# Shaping a minibinder against a DUF1878 protein

The starting design is a helical minibinder of 92 residues, and modelling gives it no reliable placement on its target, a DUF1878 domain-containing protein from Pontibacillus halophilus. All structures and binding effects described here are computed, and none has been measured.

Target sequence: MVADGEQKGKEVEQLDFYIRLLVSMEQFEQYPFTRMIIQNGLNEEEYQELLRLLERLNAELVNLKHDGMMDFTKLLIHFAGMLNVKLHPDEVMDALISQQMYVDLMKTFKHIKAQKLF

Starting binder: DSLKEIFKEIVDYNVRRKERVLKRNNLSEEEIEKVLEKAREIAEKIEEKIEEISKDEDESIDNIIDILIFFRSAFRYEFDKLVEKALEEKKK

Each round makes one or more mutations in the best binder so far, called the template, and is judged against it.

## The binder's first and third helices

Round 1 makes Leu68Trp, in helix 3. With this mutation, recognition of the target is predicted to deteriorate. Tryptophan is much bulkier than leucine, but neither design has a settled position on the target, so no contact can be blamed. The starting design remains the template.

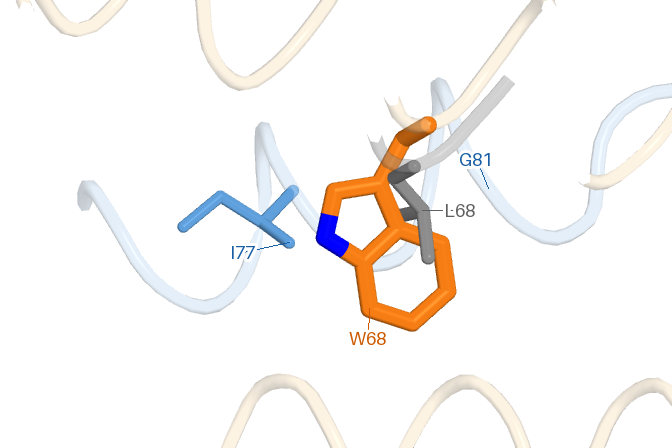
Leu68Trp near target Ile77 and Gly81, with the old side chain gray, the new one orange and target residues blue. Each close-up shows one of several predicted models, with close polar atoms joined by dashes; the text follows the consensus of the predictions, so the two can differ.

Round 2 makes Tyr13Lys, in helix 1, and predicted affinity is about unchanged. Trading an aromatic ring for a flexible, positively charged chain leaves the placement just as uncertain. The mutation is not kept.

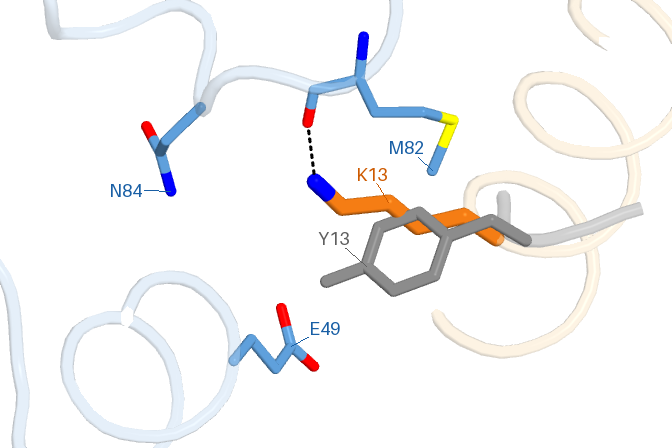
Tyr13Lys with target Glu49, Met82 and Asn84.

Round 3 combines Ile61Val + Ile65Thr + Arg76Val, and modelled affinity declines from the template. All three shorten helix 3 side chains, and the last removes a charge. Without a dependable pose, their effects cannot be traced, and the set is dropped.

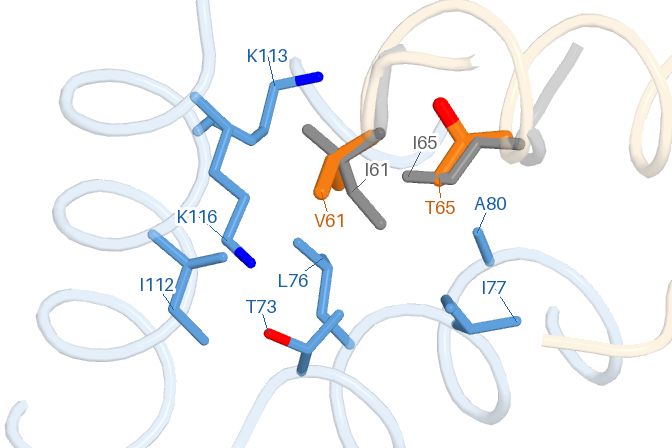
Ile61Val + Ile65Thr among target residues including Leu76, Ile77, Ala80 and Lys113.

Round 4 makes Ile65Gln + Arg72Ala + Arg76Tyr. In this variant, the binder's computed hold on the target is weaker. Helix 3 swaps a hydrophobic side chain for a polar one and loses two positive charges, but the placement is still too uncertain to show which matters. The template stays.

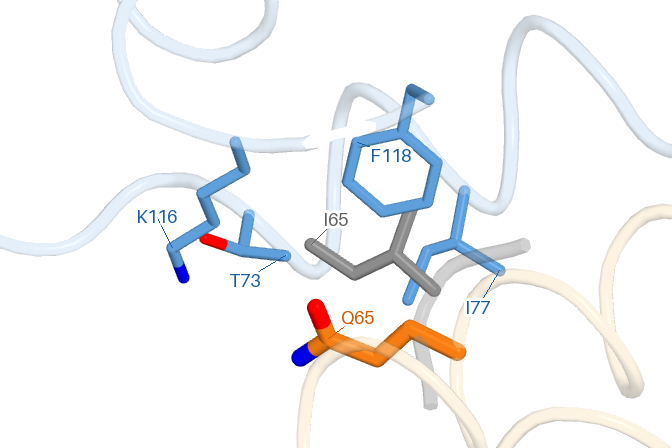
Ile65Gln with target Thr73, Ile77, Lys116 and Phe118, the old binder laid onto the new pose.

## Along helix 1

Round 5 makes Tyr13Phe, and recognition of the target is predicted to improve greatly. Removing a single hydroxyl gives the binder a well-defined pose, with Phe13 resting against the target's Glu49 and Met82. Methionine is a good partner for an aromatic ring. The site probably prefers a wholly nonpolar side chain, which would also explain why lysine did not help. This variant becomes the template.

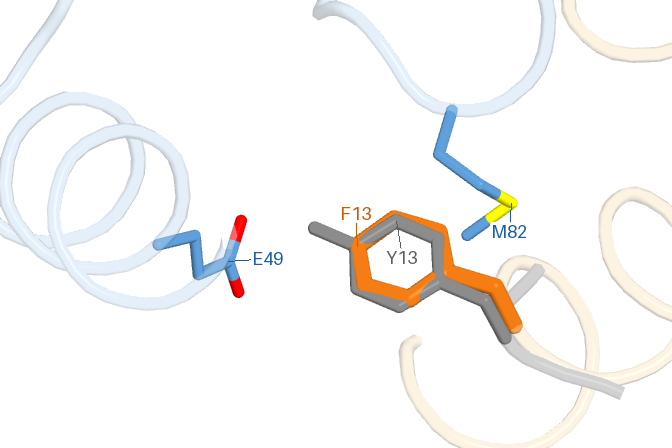
Tyr13Phe beside target Glu49 and Met82.

Round 6 makes Arg20Asn, and predicted affinity is again much improved. The contacts do not explain the gain: arginine and asparagine both only graze the target's Glu45, and the binder's Glu9 stops leaning on target His78. Charge alone would have suggested keeping an arginine near a glutamate. Asn20 is carried forward.

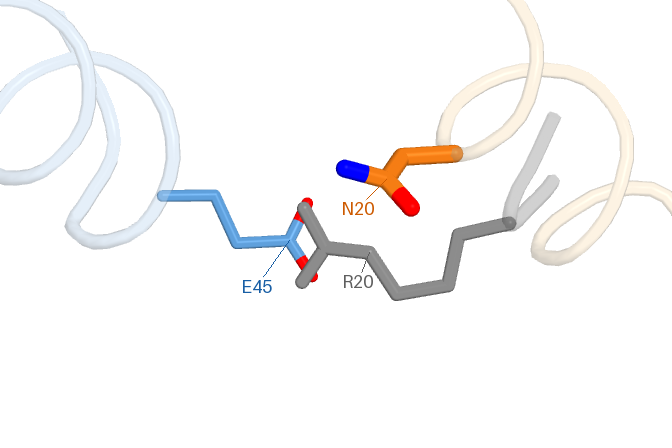
Arg20Asn near target Glu45, the old binder laid onto the new pose.

## Helix 3 and its neighbours

Round 7 makes Ile65Leu, and modelled affinity falls below the template's. Ile65 sits against the target's Leu76, Ala80 and Lys113, whereas leucine keeps Leu76 and Lys113 but loses Ala80. The two side chains are isomers, so shape is the likely issue: isoleucine branches closer to the backbone and seems to fill this spot better. Ile65 stays.

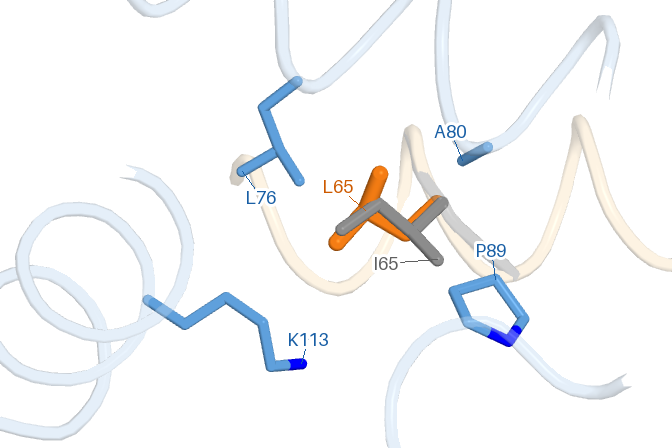
Ile65Leu with target Leu76, Ala80, Pro89 and Lys113.

Round 8 combines Ile61Lys + Leu68Tyr + Arg76Tyr. The binder's computed hold is much weaker, and its pose becomes uncertain. In the template, Ile61 meets target Leu76, Ile77 and Lys116, Leu68 covers target Ile77, Ala80 and Gly81, and Arg76 lies along target Val85. A charge and a large ring may both be awkward on this mostly nonpolar surface, though no single mutation can be held responsible. None is kept.

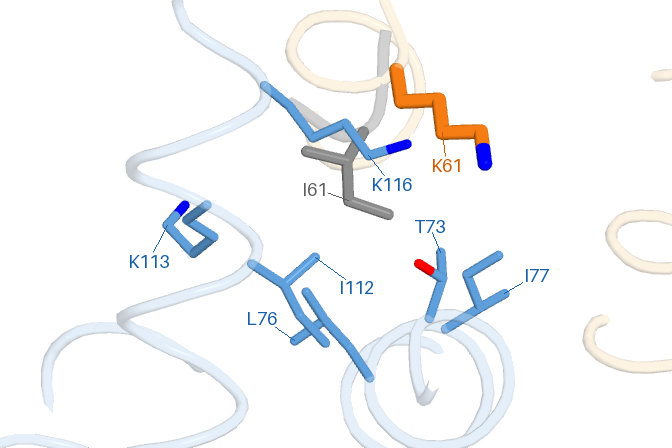
Ile61Lys near target Leu76, Ile77, Ile112 and Lys116, the variant laid onto the earlier design's pose.

Round 9 makes Ser73Trp, and recognition is predicted to deteriorate sharply. Ser73 only brushes the target's Val85, which might suggest room to grow, yet with tryptophan the binder has no reliable placement. The double ring is probably more than this edge of the interface can accommodate. The template is retained.

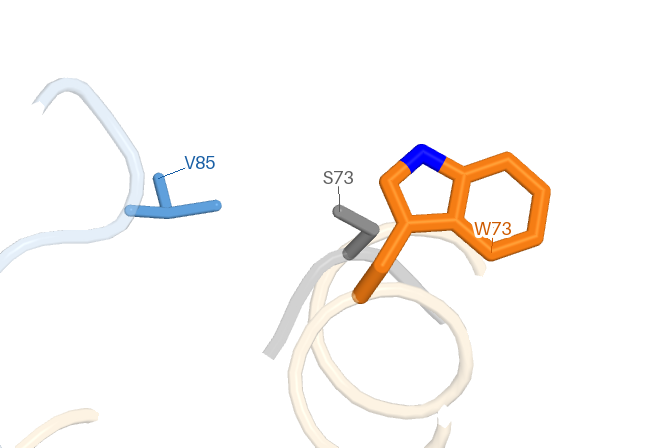
Ser73Trp beside target Val85, the variant laid onto the earlier design's pose.

Round 10 makes Ile6Met + Asp62Asn + Ser73His, and predicted affinity is improved. In helix 1, Met6 touches the same target residues as isoleucine did: Lys74, Ile77 and His78. Asn62 replaces a salt bridge to target Lys113 with a hydrogen bond to that residue's backbone. His73, with a smaller ring than tryptophan, settles against target Val85. The binder's Arg72 also gains a hydrogen bond to the backbone of target Ala80 and contact with Gly81. The credit cannot be divided, and all three mutations enter the template.

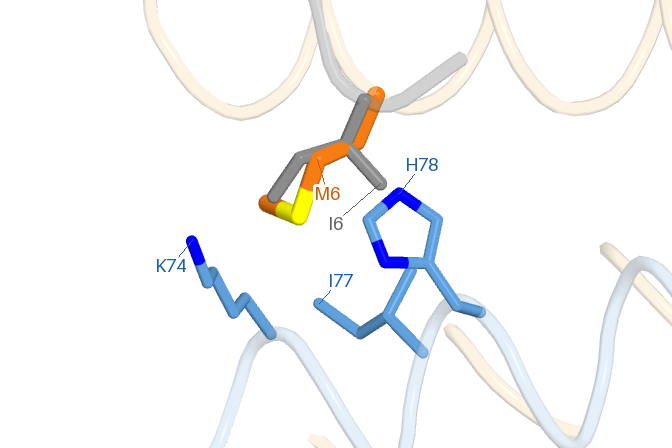
Ile6Met with target Lys74, Ile77 and His78.

## Position 72, the hydrophobic face and helix 1

Round 11 makes Arg72Gln, and modelled affinity hardly departs from the template's. Arg72 hydrogen-bonds to the backbone of target Ala80, Leu83, Asn84 and Leu87, where a helix runs into a loop, and lies against Gly81 and Val85. Glutamine bonds to the backbone of Gly81 and Leu83 and still touches Val85. Apparently neither the positive charge nor arginine's full network is essential. With nothing gained, Arg72 stays.

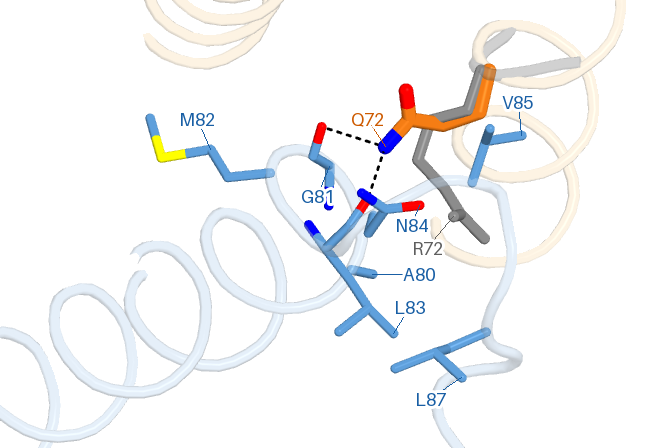
Arg72Gln with target residues including Ala80, Gly81, Leu83, Asn84, Val85 and Leu87.

Round 12 combines Ile64Gln + Ile65Leu + Phe71Met. The computed hold on the target is far weaker, and the binder no longer has a settled pose. Ile64 had rested on target Ile77, a poor partner for a polar amide, and Ile65Leu was already unfavourable alone. Phe71 has no consistent target contact, so any effect there may be indirect. The shares of the loss are unknown, and the set is discarded.

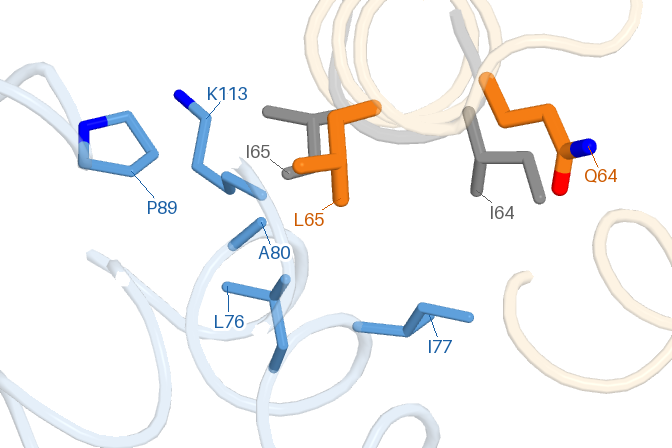
Ile64Gln + Ile65Leu with target Leu76, Ile77, Ala80, Pro89 and Lys113.

Round 13 makes Glu9Asp + Asn20Arg + Arg72Lys, and recognition is predicted to deteriorate greatly. Glu9's hydrogen bond to target His78 gives way to a faint contact between Asp9 and target Met82. Asn20, which in the current template hydrogen-bonds to target Glu45, becomes an arginine with no steady partner. Lys72 keeps the backbone bonds to target Ala80 and Leu83 and the Val85 contact, but loses Gly81, Asn84 and Leu87.

Elsewhere, the binder's Met6 leaves target Lys74, and its Ile10 leaves target Ile77 and His78, although Asn62 gains a hydrogen bond to target Lys113. This round cannot separate the causes, and the template stands.

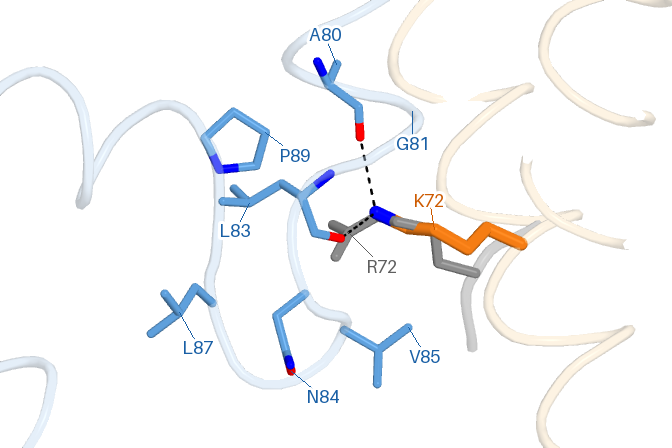
Arg72Lys with target residues including Ala80, Gly81, Leu83, Asn84, Val85 and Leu87.

Round 14 makes Arg72Lys alone, and predicted affinity is greatly reduced. Lys72 makes the same contacts as in round 13, and the binder's Met6 and Ile10 lose the same partners, with Met6 now touching target Met82. This mutation is therefore enough for a large loss, despite conserving the charge.

Glutamine also gave up target Asn84 and Leu87, so those bonds are an unlikely explanation. Arginine and glutamine both end in flat hydrogen-bonding groups and both engage target Gly81, while lysine does neither. That difference may alter how the binder sits and pull helix 1 out of place. Arg72 is retained.

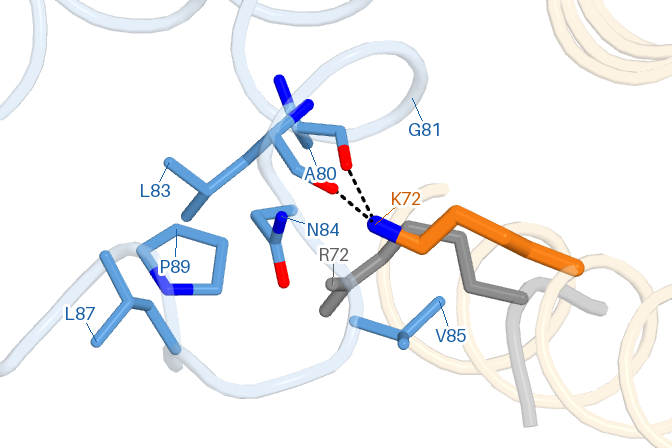
Arg72Lys beside target Ala80, Gly81, Leu83, Asn84, Val85, Leu87 and Pro89.

Round 15 combines Glu9Asp + Leu68Phe + Arg72Leu. Modelled affinity drops far below the template's, and the placement becomes unreliable. A leucine side chain at 72 cannot hydrogen-bond to the target backbone, and phenylalanine may crowd the spot where Leu68 lay close to target Ala80 and Gly81. Either could contribute, as could shortening Glu9. None is carried forward.

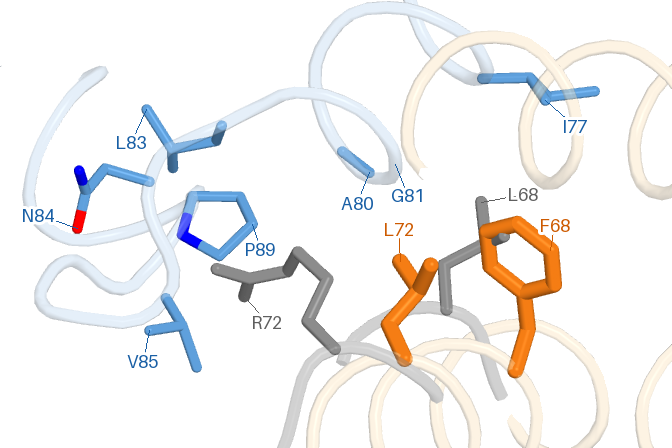
Leu68Phe + Arg72Leu near target Ile77, Ala80, Gly81, Leu83 and Val85, the variant laid onto the earlier design's pose.

Round 16 makes Glu9Asp alone, and the binder's computed hold is essentially unchanged. The shorter acid still hydrogen-bonds to target His78. This suggests that the losses in rounds 13 and 15 came mainly from the accompanying mutations. The template keeps Glu9.

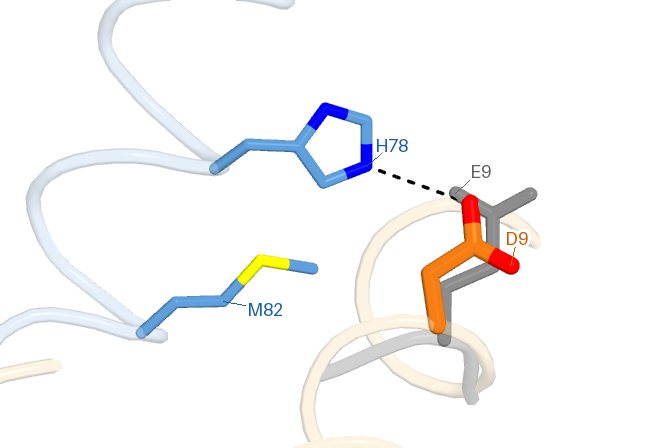
Glu9Asp with target His78 and Met82.

Round 17 makes Met6Thr, and recognition is predicted to continue much as before. Threonine touches target Ile77 but no longer reaches Lys74 or His78. Those contacts appear dispensable at this position, which makes Ile10's lost contacts the likelier concern in round 14. Met6 remains.

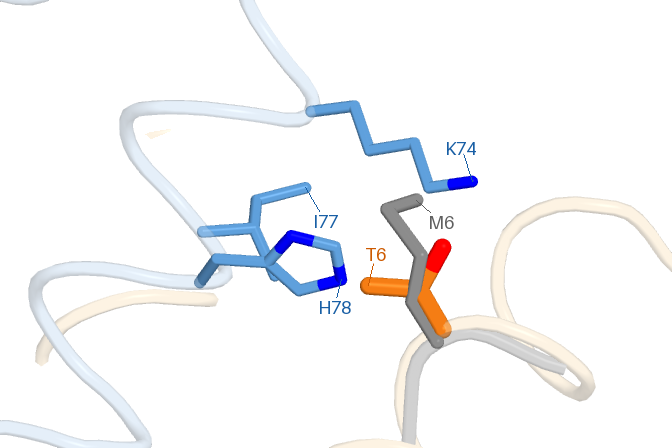
Met6Thr with target Lys74, Ile77 and His78.

Round 18 makes Asn20Arg + Ile61Leu + Arg72Lys, and predicted affinity is much reduced. Arg20 again fails to hold target Glu45. Leu61 keeps target Ile77 and Lys116 but exchanges Leu76 and Ile112 for Thr73. Lys72 shows the same reduced contacts as before, with the same slippage of the binder's Met6 and Ile10. Since Arg72Lys alone causes a large loss, this round says little about Leu61. The set is not kept.

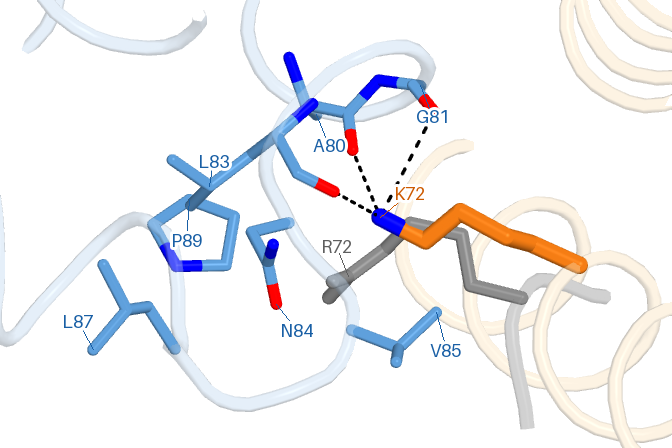
Arg72Lys near target Ala80, Gly81, Leu83, Asn84, Val85 and Leu87.

## What the target asks of a binder

The best design overall is the template from round 10, carrying Ile6Met + Tyr13Phe + Arg20Asn + Asp62Asn + Ser73His. It has a well-defined modelled interface and is predicted to bind far better than the start.

Final binder: DSLKEMFKEIVDFNVRRKENVLKRNNLSEEEIEKVLEKAREIAEKIEEKIEEISKDEDESINNIIDILIFFRHAFRYEFDKLVEKALEEKKK

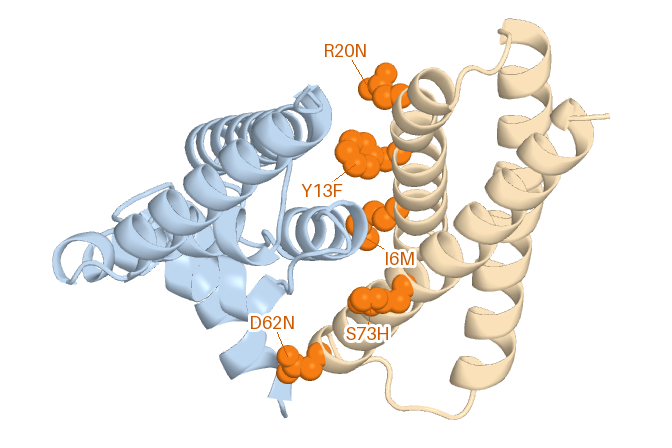
The whole final complex, with the target pale blue, the binder pale orange and the side chains that differ from the start as orange spheres.

The predictions favor aliphatic side chains over the target helix bearing Leu76, Ile77, Ala80 and Gly81, supplied by the binder's Ile10, Ile61, Ile64, Ile65 and Leu68. Ile69 extends this surface to target His88 and Pro89. Shape matters, since even leucine at 65 is predicted to weaken binding. Every variant with an aromatic ring at 68, or a polar or charged residue at 61, 64 or 65, fares worse, though mostly in combinations that hide the cause.

On helix 1, the clearest preferences are phenylalanine at 13, against target Met82, and asparagine over arginine at 20, beside target Glu45. The binder's Arg17 and Arg24 form salt bridges with target Glu49 and Glu45, and its Asn14 bonds to the backbone of target Gly81, but these positions were never varied. Position 9 accepts either acid opposite target His78, and position 6 tolerates threonine.

At the target's loop, the predictions favor arginine or glutamine at 72 to hydrogen-bond with the backbone, while His73 and Arg76 lie against target Val85. His73 and Asn62 are supported only as part of a joint change. The clearest things to avoid are tyrosine or lysine at 13, lysine at 72 and tryptophan at 73.